# Nanobody variants against a GIY-YIG nuclease family protein

A loop cysteine marks one side of the binding site on this target, a GIY-YIG nuclease family protein from Bacillota. The site also takes in the face of a helix and a strand whose backbone is open to hydrogen bonding. The binder is a nanobody of 119 residues.

Target sequence: MKFYRYLYVGDTVRNPGRVKWKLKHHAGVQVYVITLAPSPDQLEIFHSAYLKQKFYRYHPPIVVGIAASHNEAVEIVIKMTQECLKTLGNCDLKEFLKRKANKR

Starting nanobody: EVQLVESGGGLVQAGGSLRLSCAASGFGFRIIYSGWYRQAPGKQRVVVASIFGNGYIYYPDSVKGRFTISRDNAKNTVYLQMNSLKPEDTAVYYCAKVVVTDETAVLHWGQGTQVTVSS

The predicted pose of the binder on its target:
Amino acid sequence: MKFYRYLYVGDTVRNPGRVKWKLKHHAGVQVYVITLAPSPDQLEIFHSAYLKQKFYRYHPPIVVGIAASHNEAVEIVIKMTQECLKTLGNCDLKEFLKRKANKR
Amino acid sequence: EVQLVESGGGLVQAGGSLRLSCAASGFGFRIIYSGWYRQAPGKQRVVVASIFGNGYIYYPDSVKGRFTISRDNAKNTVYLQMNSLKPEDTAVYYCAKVVVTDETAVLHWGQGTQVTVSS
């Protein structure tokens, strides 16, 4: 799997570098991930345990955020939306994230 | 499936008021952002009011003081109170919501409602 260049990390996530390593190596960390979905206007939020499914083996996701709980993951999406509105004047989160990554 | 239903548009004299409503139908979701956008003929769609799940509200300068966004979380409804309307406010007004389920965060748009302000 790949991590977004400007990964959003929830305030209650301890040791984000270790969490990223554990996610990459399937080492059993329990967090919520926010990923780019296939559709143009969609992100996905799910528990890291779902990354063990065969689908994600063949279609490794791009992780844009990590959170310690579902509620914290939702707070991250709220923050992304606020930033998207300030930057693009709209709420196209996938376009916002793509443009942000291409700037630096 | 989430569907957005807009209402409250119409024809009004300059200086008048209108109140737009946008309700989200369905179940099994949270709304983390609601906004009102407008598109005048030949122009790009632009934001005129936003309200976030944490209560933060944004207005561009062109409508600040005249437009007020509010919401009723029990009804999944967002409102736009438009006062002191001017002919330049004439546009199709669109509701937008970012809706979160267990698996997705999705931007939904309403079909739009026409607001016409005559001099």

All structures and binding effects described here are computed predictions, not measurements. Each variant makes one replacement in the incumbent, the best design so far. Numbering is sequential along each chain, with no antibody scheme.

## T104H

What does T104H do to the interaction with the target? It is predicted to tighten it.

In the binder's CDR3 loop, Thr104 rests against target Gln42, whereas histidine meets target Asp41 and Glu44. The larger, polar ring plausibly suits these acidic neighbours better. This variant becomes the incumbent.

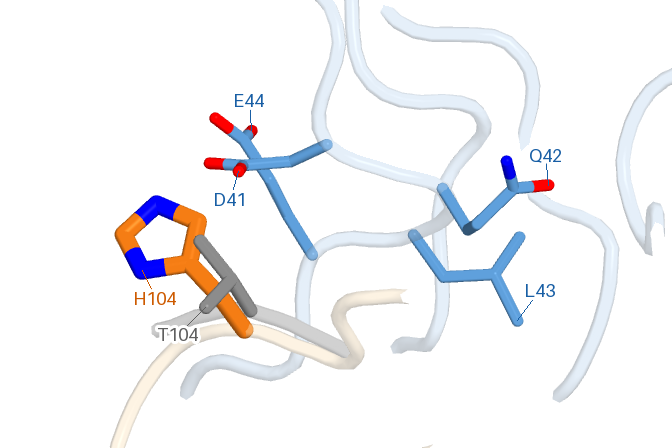
T104H, with the old side chain in gray, the new one in orange, and target Asp41, Gln42, Leu43 and Glu44 in blue. Throughout, dashed lines are the polar contacts of just the one model drawn; the discussion ignores those that don't recur across predictions.

## S50M

If we introduce S50M, should we expect the binder to improve? No, expect a steep decline.

Framework Ser50 only grazes target Leu85, and with methionine the binder cannot be placed reliably on the target. The longer side chain may need more room than this spot offers. Ser50 stays.

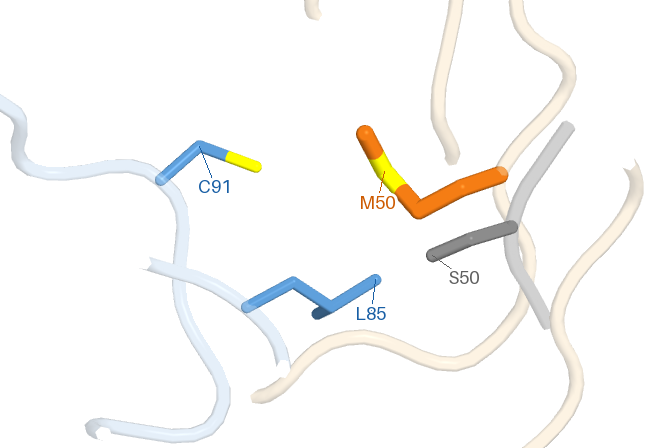
S50M beside target Leu85 and Cys91.

## V98N

Does the V98N variant improve binding to the target? No, it is a predicted regression.

Val98 of CDR3 lies against target Cys91. Asparagine trades that contact for a hydrogen bond to target Thr81, which probably fails to repay the lost nonpolar packing and the cost of taking an amide out of water. The incumbent keeps valine.

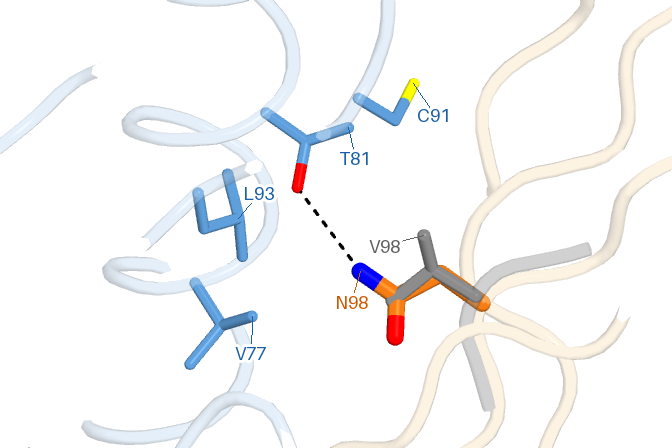
V98N among target Val77, Thr81, Cys91 and Leu93.

## F52Y

What's the verdict on F52Y? Unfavorable, with much weaker binding predicted.

Phe52 of CDR2 covers Thr81, Gln82 and Leu85 on the target helix. Tyrosine adds only a hydroxyl, yet the variant yields no trustworthy model of the complex. One inference is that the tip of the ring has no space for a polar addition. The replacement is dropped.

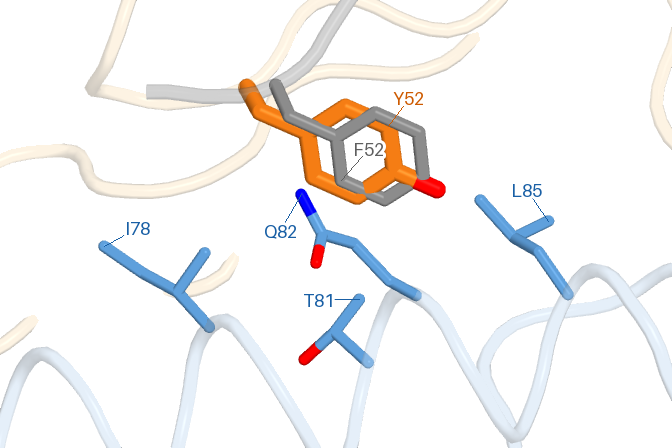
F52Y with target Ile78, Thr81, Gln82 and Leu85.

## H104S

Is the effect of H104S on affinity positive, negative or null? The computed effect is negative.

Serine gives up the histidine's contacts with target Asp41 and Glu44 and settles against Gln42, as threonine does. Binder Ala105 gains a contact with target Val77, apparently too little to compensate. Both small hydroxyl residues rank below histidine, suggesting that its reach matters. His104 remains.

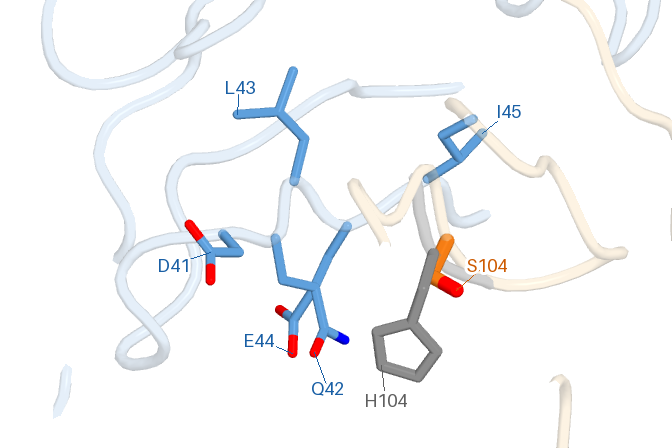
H104S along the target stretch from Asp41 to Ile45.

## A105G

What's the binding verdict on A105G? Unfavorable: predicted binding is far weaker.

In the incumbent, Ala105 of CDR3 forms backbone hydrogen bonds with the backbone of target Gln42 and Leu43. The glycine variant has no dependable bound arrangement. Removing the methyl group makes the chain more flexible, which may unsettle this pairing. Alanine is retained.

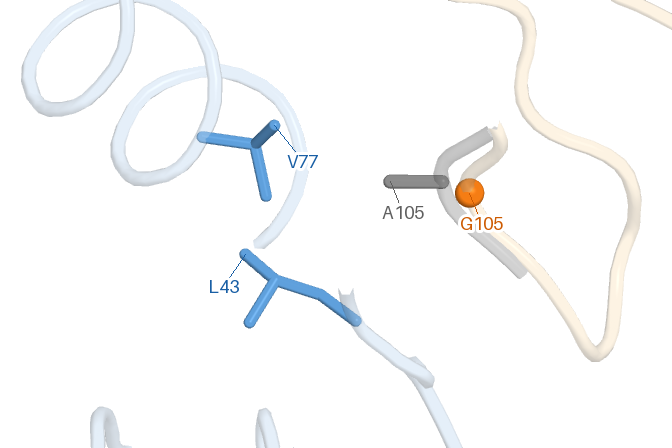
A105G near target Leu43 and Val77.

## F52Q

What does F52Q do to the interaction? It loosens the modelled interaction greatly.

Glutamine still touches target Gln82 and Leu85 and adds a hydrogen bond to Gln82, but loses the phenylalanine's contact with Thr81. Binder Tyr37 also gains a hydrogen bond to the backbone of target Cys91. These polar gains seem a poor substitute for a broad nonpolar ring on the helix, and Phe52 stays.

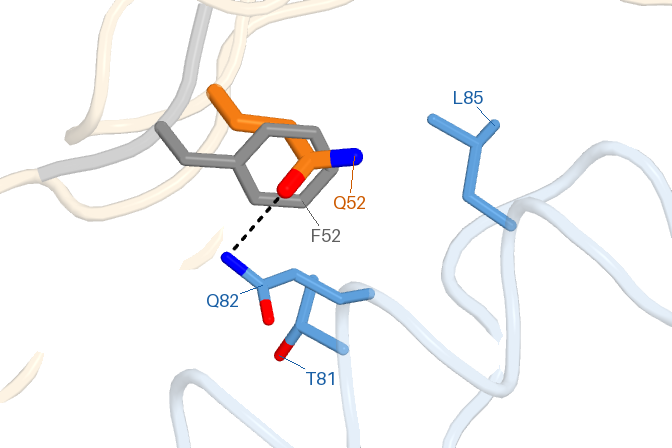
F52Q facing target Thr81, Gln82 and Leu85.

## F52T

Should we expect F52T to improve the binder? No, expect a decline.

Threonine reaches target Gln82 but not Thr81 or Leu85, and binder Val47 also parts from Leu85. Meanwhile binder Tyr37 hydrogen-bonds to the backbone of target Cys91, and binder Tyr56 meets target Lys86. Reduced coverage of the helix probably accounts for the loss, though the contacts do not settle why it is milder than with glutamine or tyrosine. The incumbent stands.

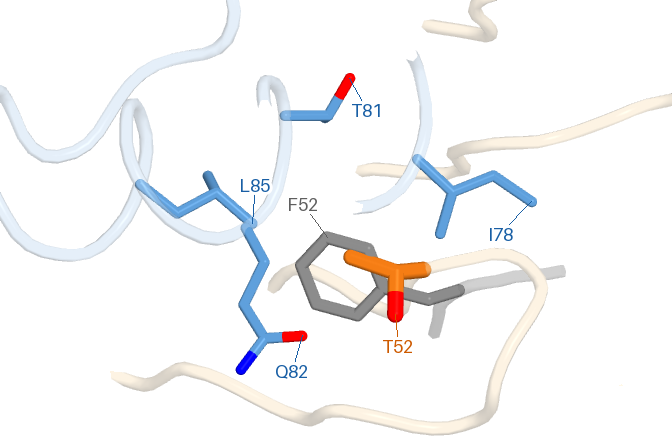
F52T alongside target Ile78, Thr81, Gln82 and Leu85.

## A105S

Does A105S represent an improvement in binding? No, the prediction is a large regression.

Binder Ala105 pairs with the target backbone at Gln42 and Leu43, while the serine variant cannot be positioned with confidence. Its hydroxyl may be too bulky or too polar here. Taken with the glycine result, this points to a narrow preference for a methyl group. Ala105 is kept.

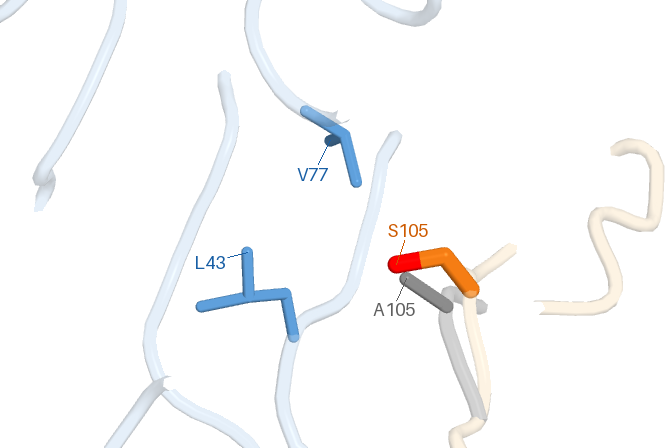
A105S with target Leu43 and Val77.

## E103T

What's the verdict on E103T? Favorable: predicted binding improves greatly.

Either residue at this CDR3 position makes a backbone-to-backbone hydrogen bond with target Ile45, and the gains appear around it. Binder Val100 now touches target Val74, binder Thr101 makes a backbone hydrogen bond to target His70, and binder His104 meets target Gln42. Threonine is β-branched and favors an extended backbone, so it may seat the whole loop better. Shedding a negative charge near target Glu44 could also help. This variant becomes the incumbent.

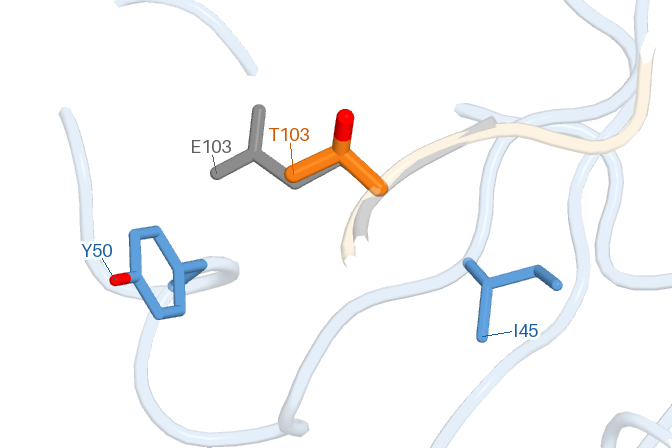
E103T next to target Ile45 and Tyr50.

## G53S

Is the effect of G53S on affinity positive, negative or null? Positive, according to the prediction.

Gly53 of CDR2 has no consistent contact with the target. Serine brushes target Ile78, and binder Val98 picks up its contact with target Cys91 again. So light a touch is a thin explanation, and a less flexible CDR2 backbone may contribute. Ser53 is carried forward with Thr103 and His104.

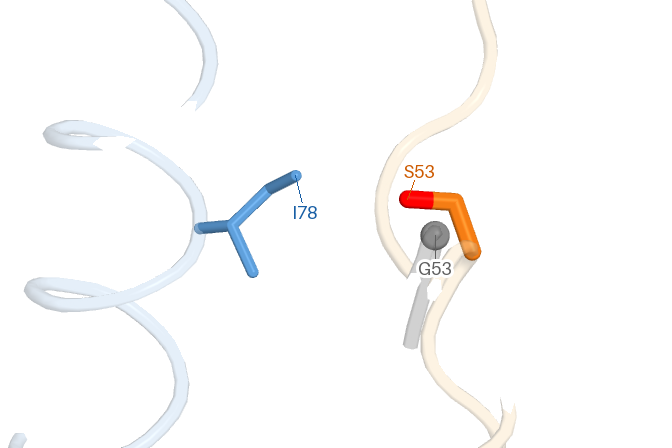
G53S beside target Ile78.

## V106S

What's the binding verdict on V106S? Indifferent: no real change is predicted.

Valine and serine both lean on target Gln42 from this CDR3 position. That contact does not appear to depend on valine's branched, nonpolar side chain. With nothing gained, the incumbent keeps Val106.

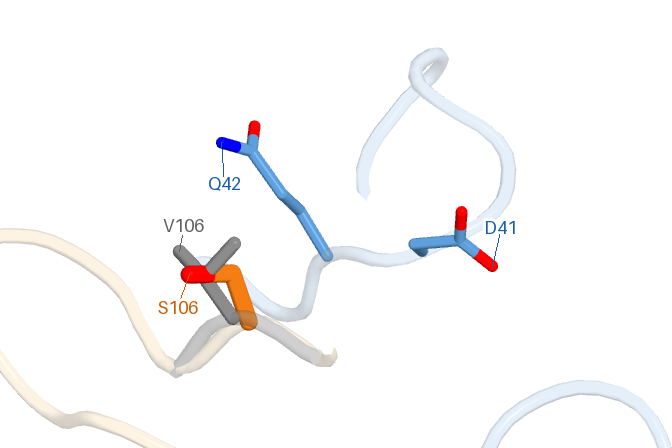
V106S near target Asp41 and Gln42.

## D102Y

What does D102Y do to the interaction? Nothing notable; the modelled interaction holds.

Asp102 of CDR3 makes a backbone hydrogen bond to target His70. Tyrosine preserves it, lies against His70 and hydrogen-bonds to target Tyr32, but binder Thr101 loses its own backbone bond to His70. The gains and the loss may cancel. Asp102 stays.

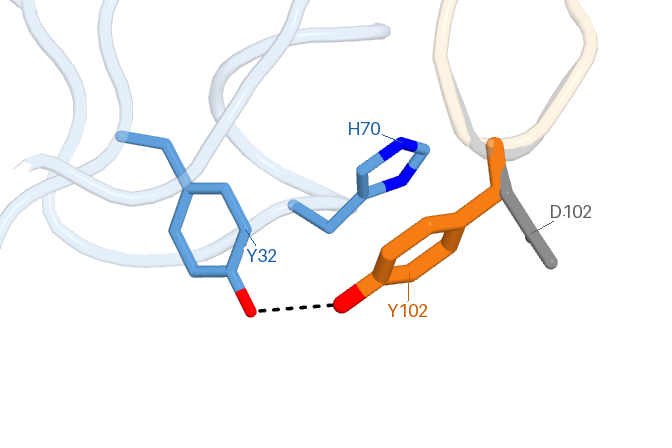
D102Y with target Tyr32 and His70.

## A105G alongside Ser53 and Thr103

If we introduce A105G into the present incumbent, should we expect improvement? No, expect a sharp decline.

Here binder Ala105 pairs with the backbone of target Leu43 and touches target Val77. Glycine keeps the hydrogen bond but loses Val77, and binder His104 loses target Gln42. Since glycine fares badly in both backgrounds, the methyl group probably helps to hold the loop in shape as well as to fill space. The replacement is not adopted.

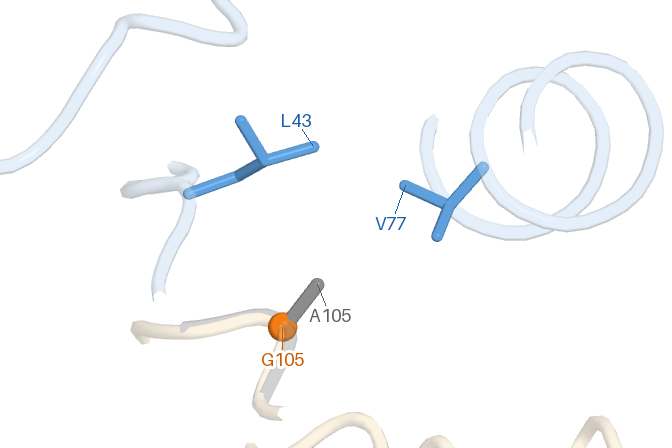
A105G shown with target Leu43 and Val77.

## S53A

Does the S53A variant improve on the incumbent? No, predicted binding is neither better nor worse.

Alanine skims target Ile78 just as serine does. This suggests that serine's advantage over glycine comes from having a small side chain at all, with little owed to the hydroxyl. The incumbent retains Ser53.

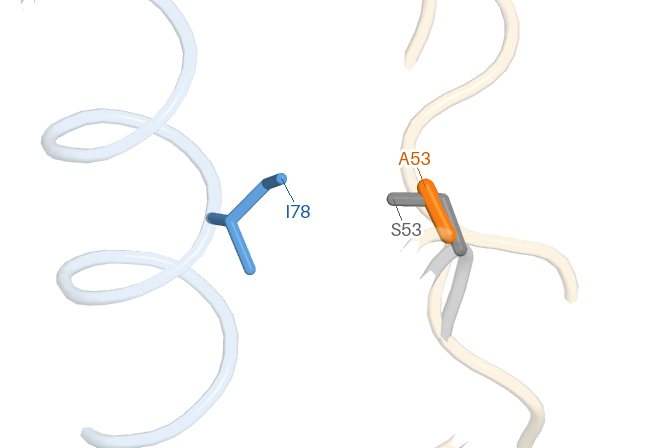
S53A next to target Ile78.

## Y58F

What's the verdict on Y58F? Neutral, with computed binding essentially unchanged.

Either ring at this CDR2 position rests on target Leu85, so the tyrosine hydroxyl looks dispensable. Binder Ile32 loses contact with target Val77 in the variant, at no evident cost. Tyr58 remains.

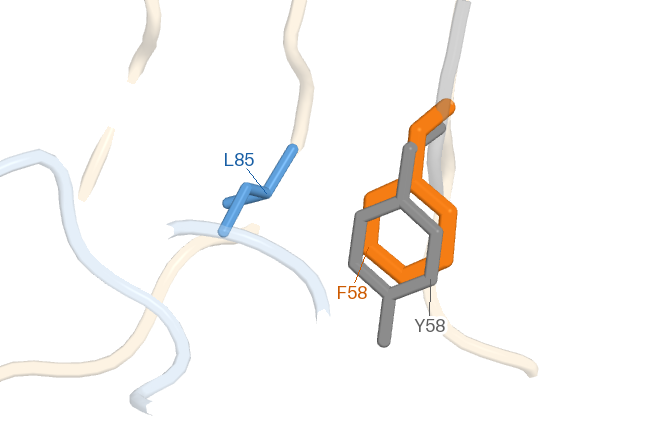
Y58F beside target Leu85.

## V100K

Is the effect of V100K on affinity positive, negative or null? It is predicted to be strongly negative.

Val100 of CDR3 sits against Val74 on the target helix, and with lysine no reliable complex emerges. A long, charged side chain is probably hard to accommodate at this nonpolar contact. The incumbent is unchanged.

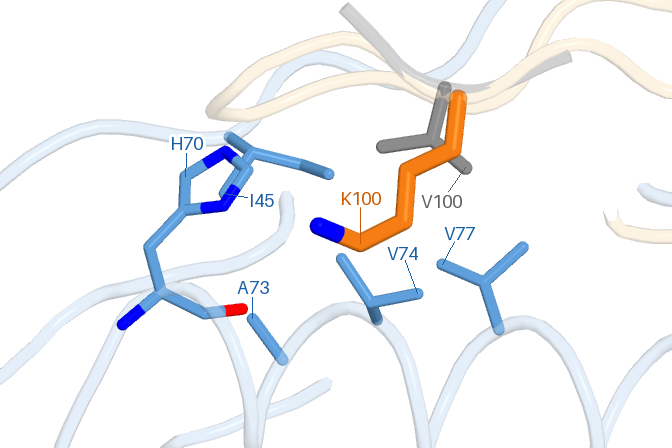
V100K laid onto the earlier design's pose, among target Ile45, His70, Ala73, Val74 and Val77.

## V100Q

What's the binding verdict on V100Q? Unfavorable: much weaker binding is expected.

Replacing the valine that meets target Val74 again leaves the binder's placement uncertain. Glutamine is neutral, so charge alone cannot explain both results. Like lysine, it is longer and more polar than valine, which suggests a need for something compact and hydrophobic. Val100 stays.

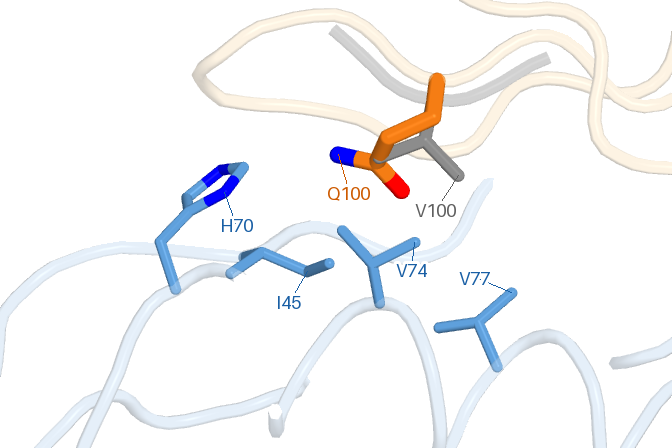
V100Q with target Ile45, His70, Val74 and Val77.

## D102L

What does D102L do to the interaction? Very little; it is predicted to hold steady.

Leucine keeps the aspartate's backbone hydrogen bond to target His70. Binder Arg30 gains a contact with target Val74, and binder Val100 with target Val77, without clear benefit. Aspartate, tyrosine and leucine rank alike, as might be expected of a position that works mainly through its backbone. The incumbent keeps Asp102.

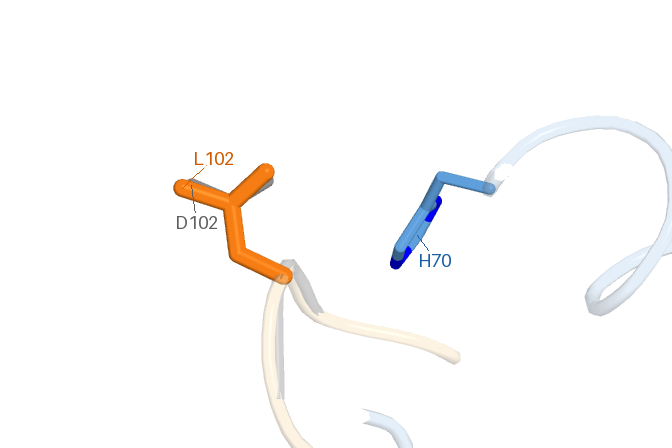
D102L near target His70.

## The design with G53S, E103T and T104H

The best design overall carries G53S, E103T and T104H. It is predicted to bind far better than the starting nanobody, and its interface is modelled with confidence.

Final nanobody: EVQLVESGGGLVQAGGSLRLSCAASGFGFRIIYSGWYRQAPGKQRVVVASIFSNGYIYYPDSVKGRFTISRDNAKNTVYLQMNSLKPEDTAVYYCAKVVVTDTHAVLHWGQGTQVTVSS

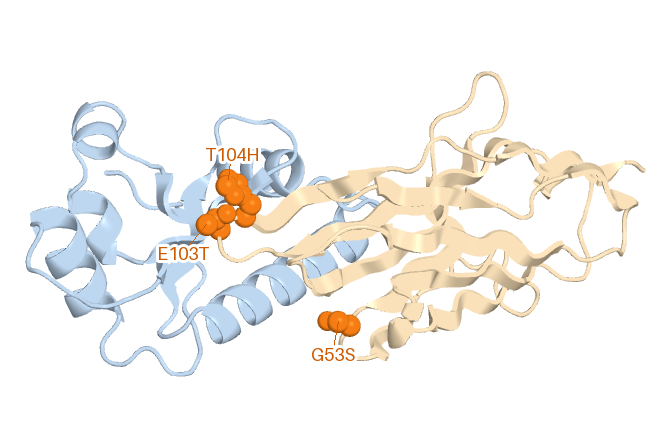
The whole final complex, with the target in pale blue, the binder in pale orange and the side chains that differ from the start as orange spheres.

## What this target wants from a binder

The predictions favor a CDR3 that runs along the target strand, with the backbones of binder residues 103, 105 and 107 bonded to those of target Ile45, Leu43 and Asp41. Side chains still matter along this stretch. Threonine is much preferred to glutamate at 103, histidine to threonine or serine at 104, and alanine to glycine or serine at 105.

Against the target helix and the cysteine loop, the predictions favor nonpolar side chains of fitting size: binder Phe52 over target Thr81, Gln82 and Leu85, binder Val100 on target Val74, and binder Val98 on target Cys91. Binder Ile32, Tyr33, Tyr37 and Val47 add to this surface, though no variant tests them. A small residue, serine or alanine, suits binder position 53, while positions 58, 102 and 106 tolerate the replacements tried.

The computed results argue against a long side chain at binder position 50, glycine or serine at 105, and polar replacements at 52, 98 or 100, even where these bring a new hydrogen bond.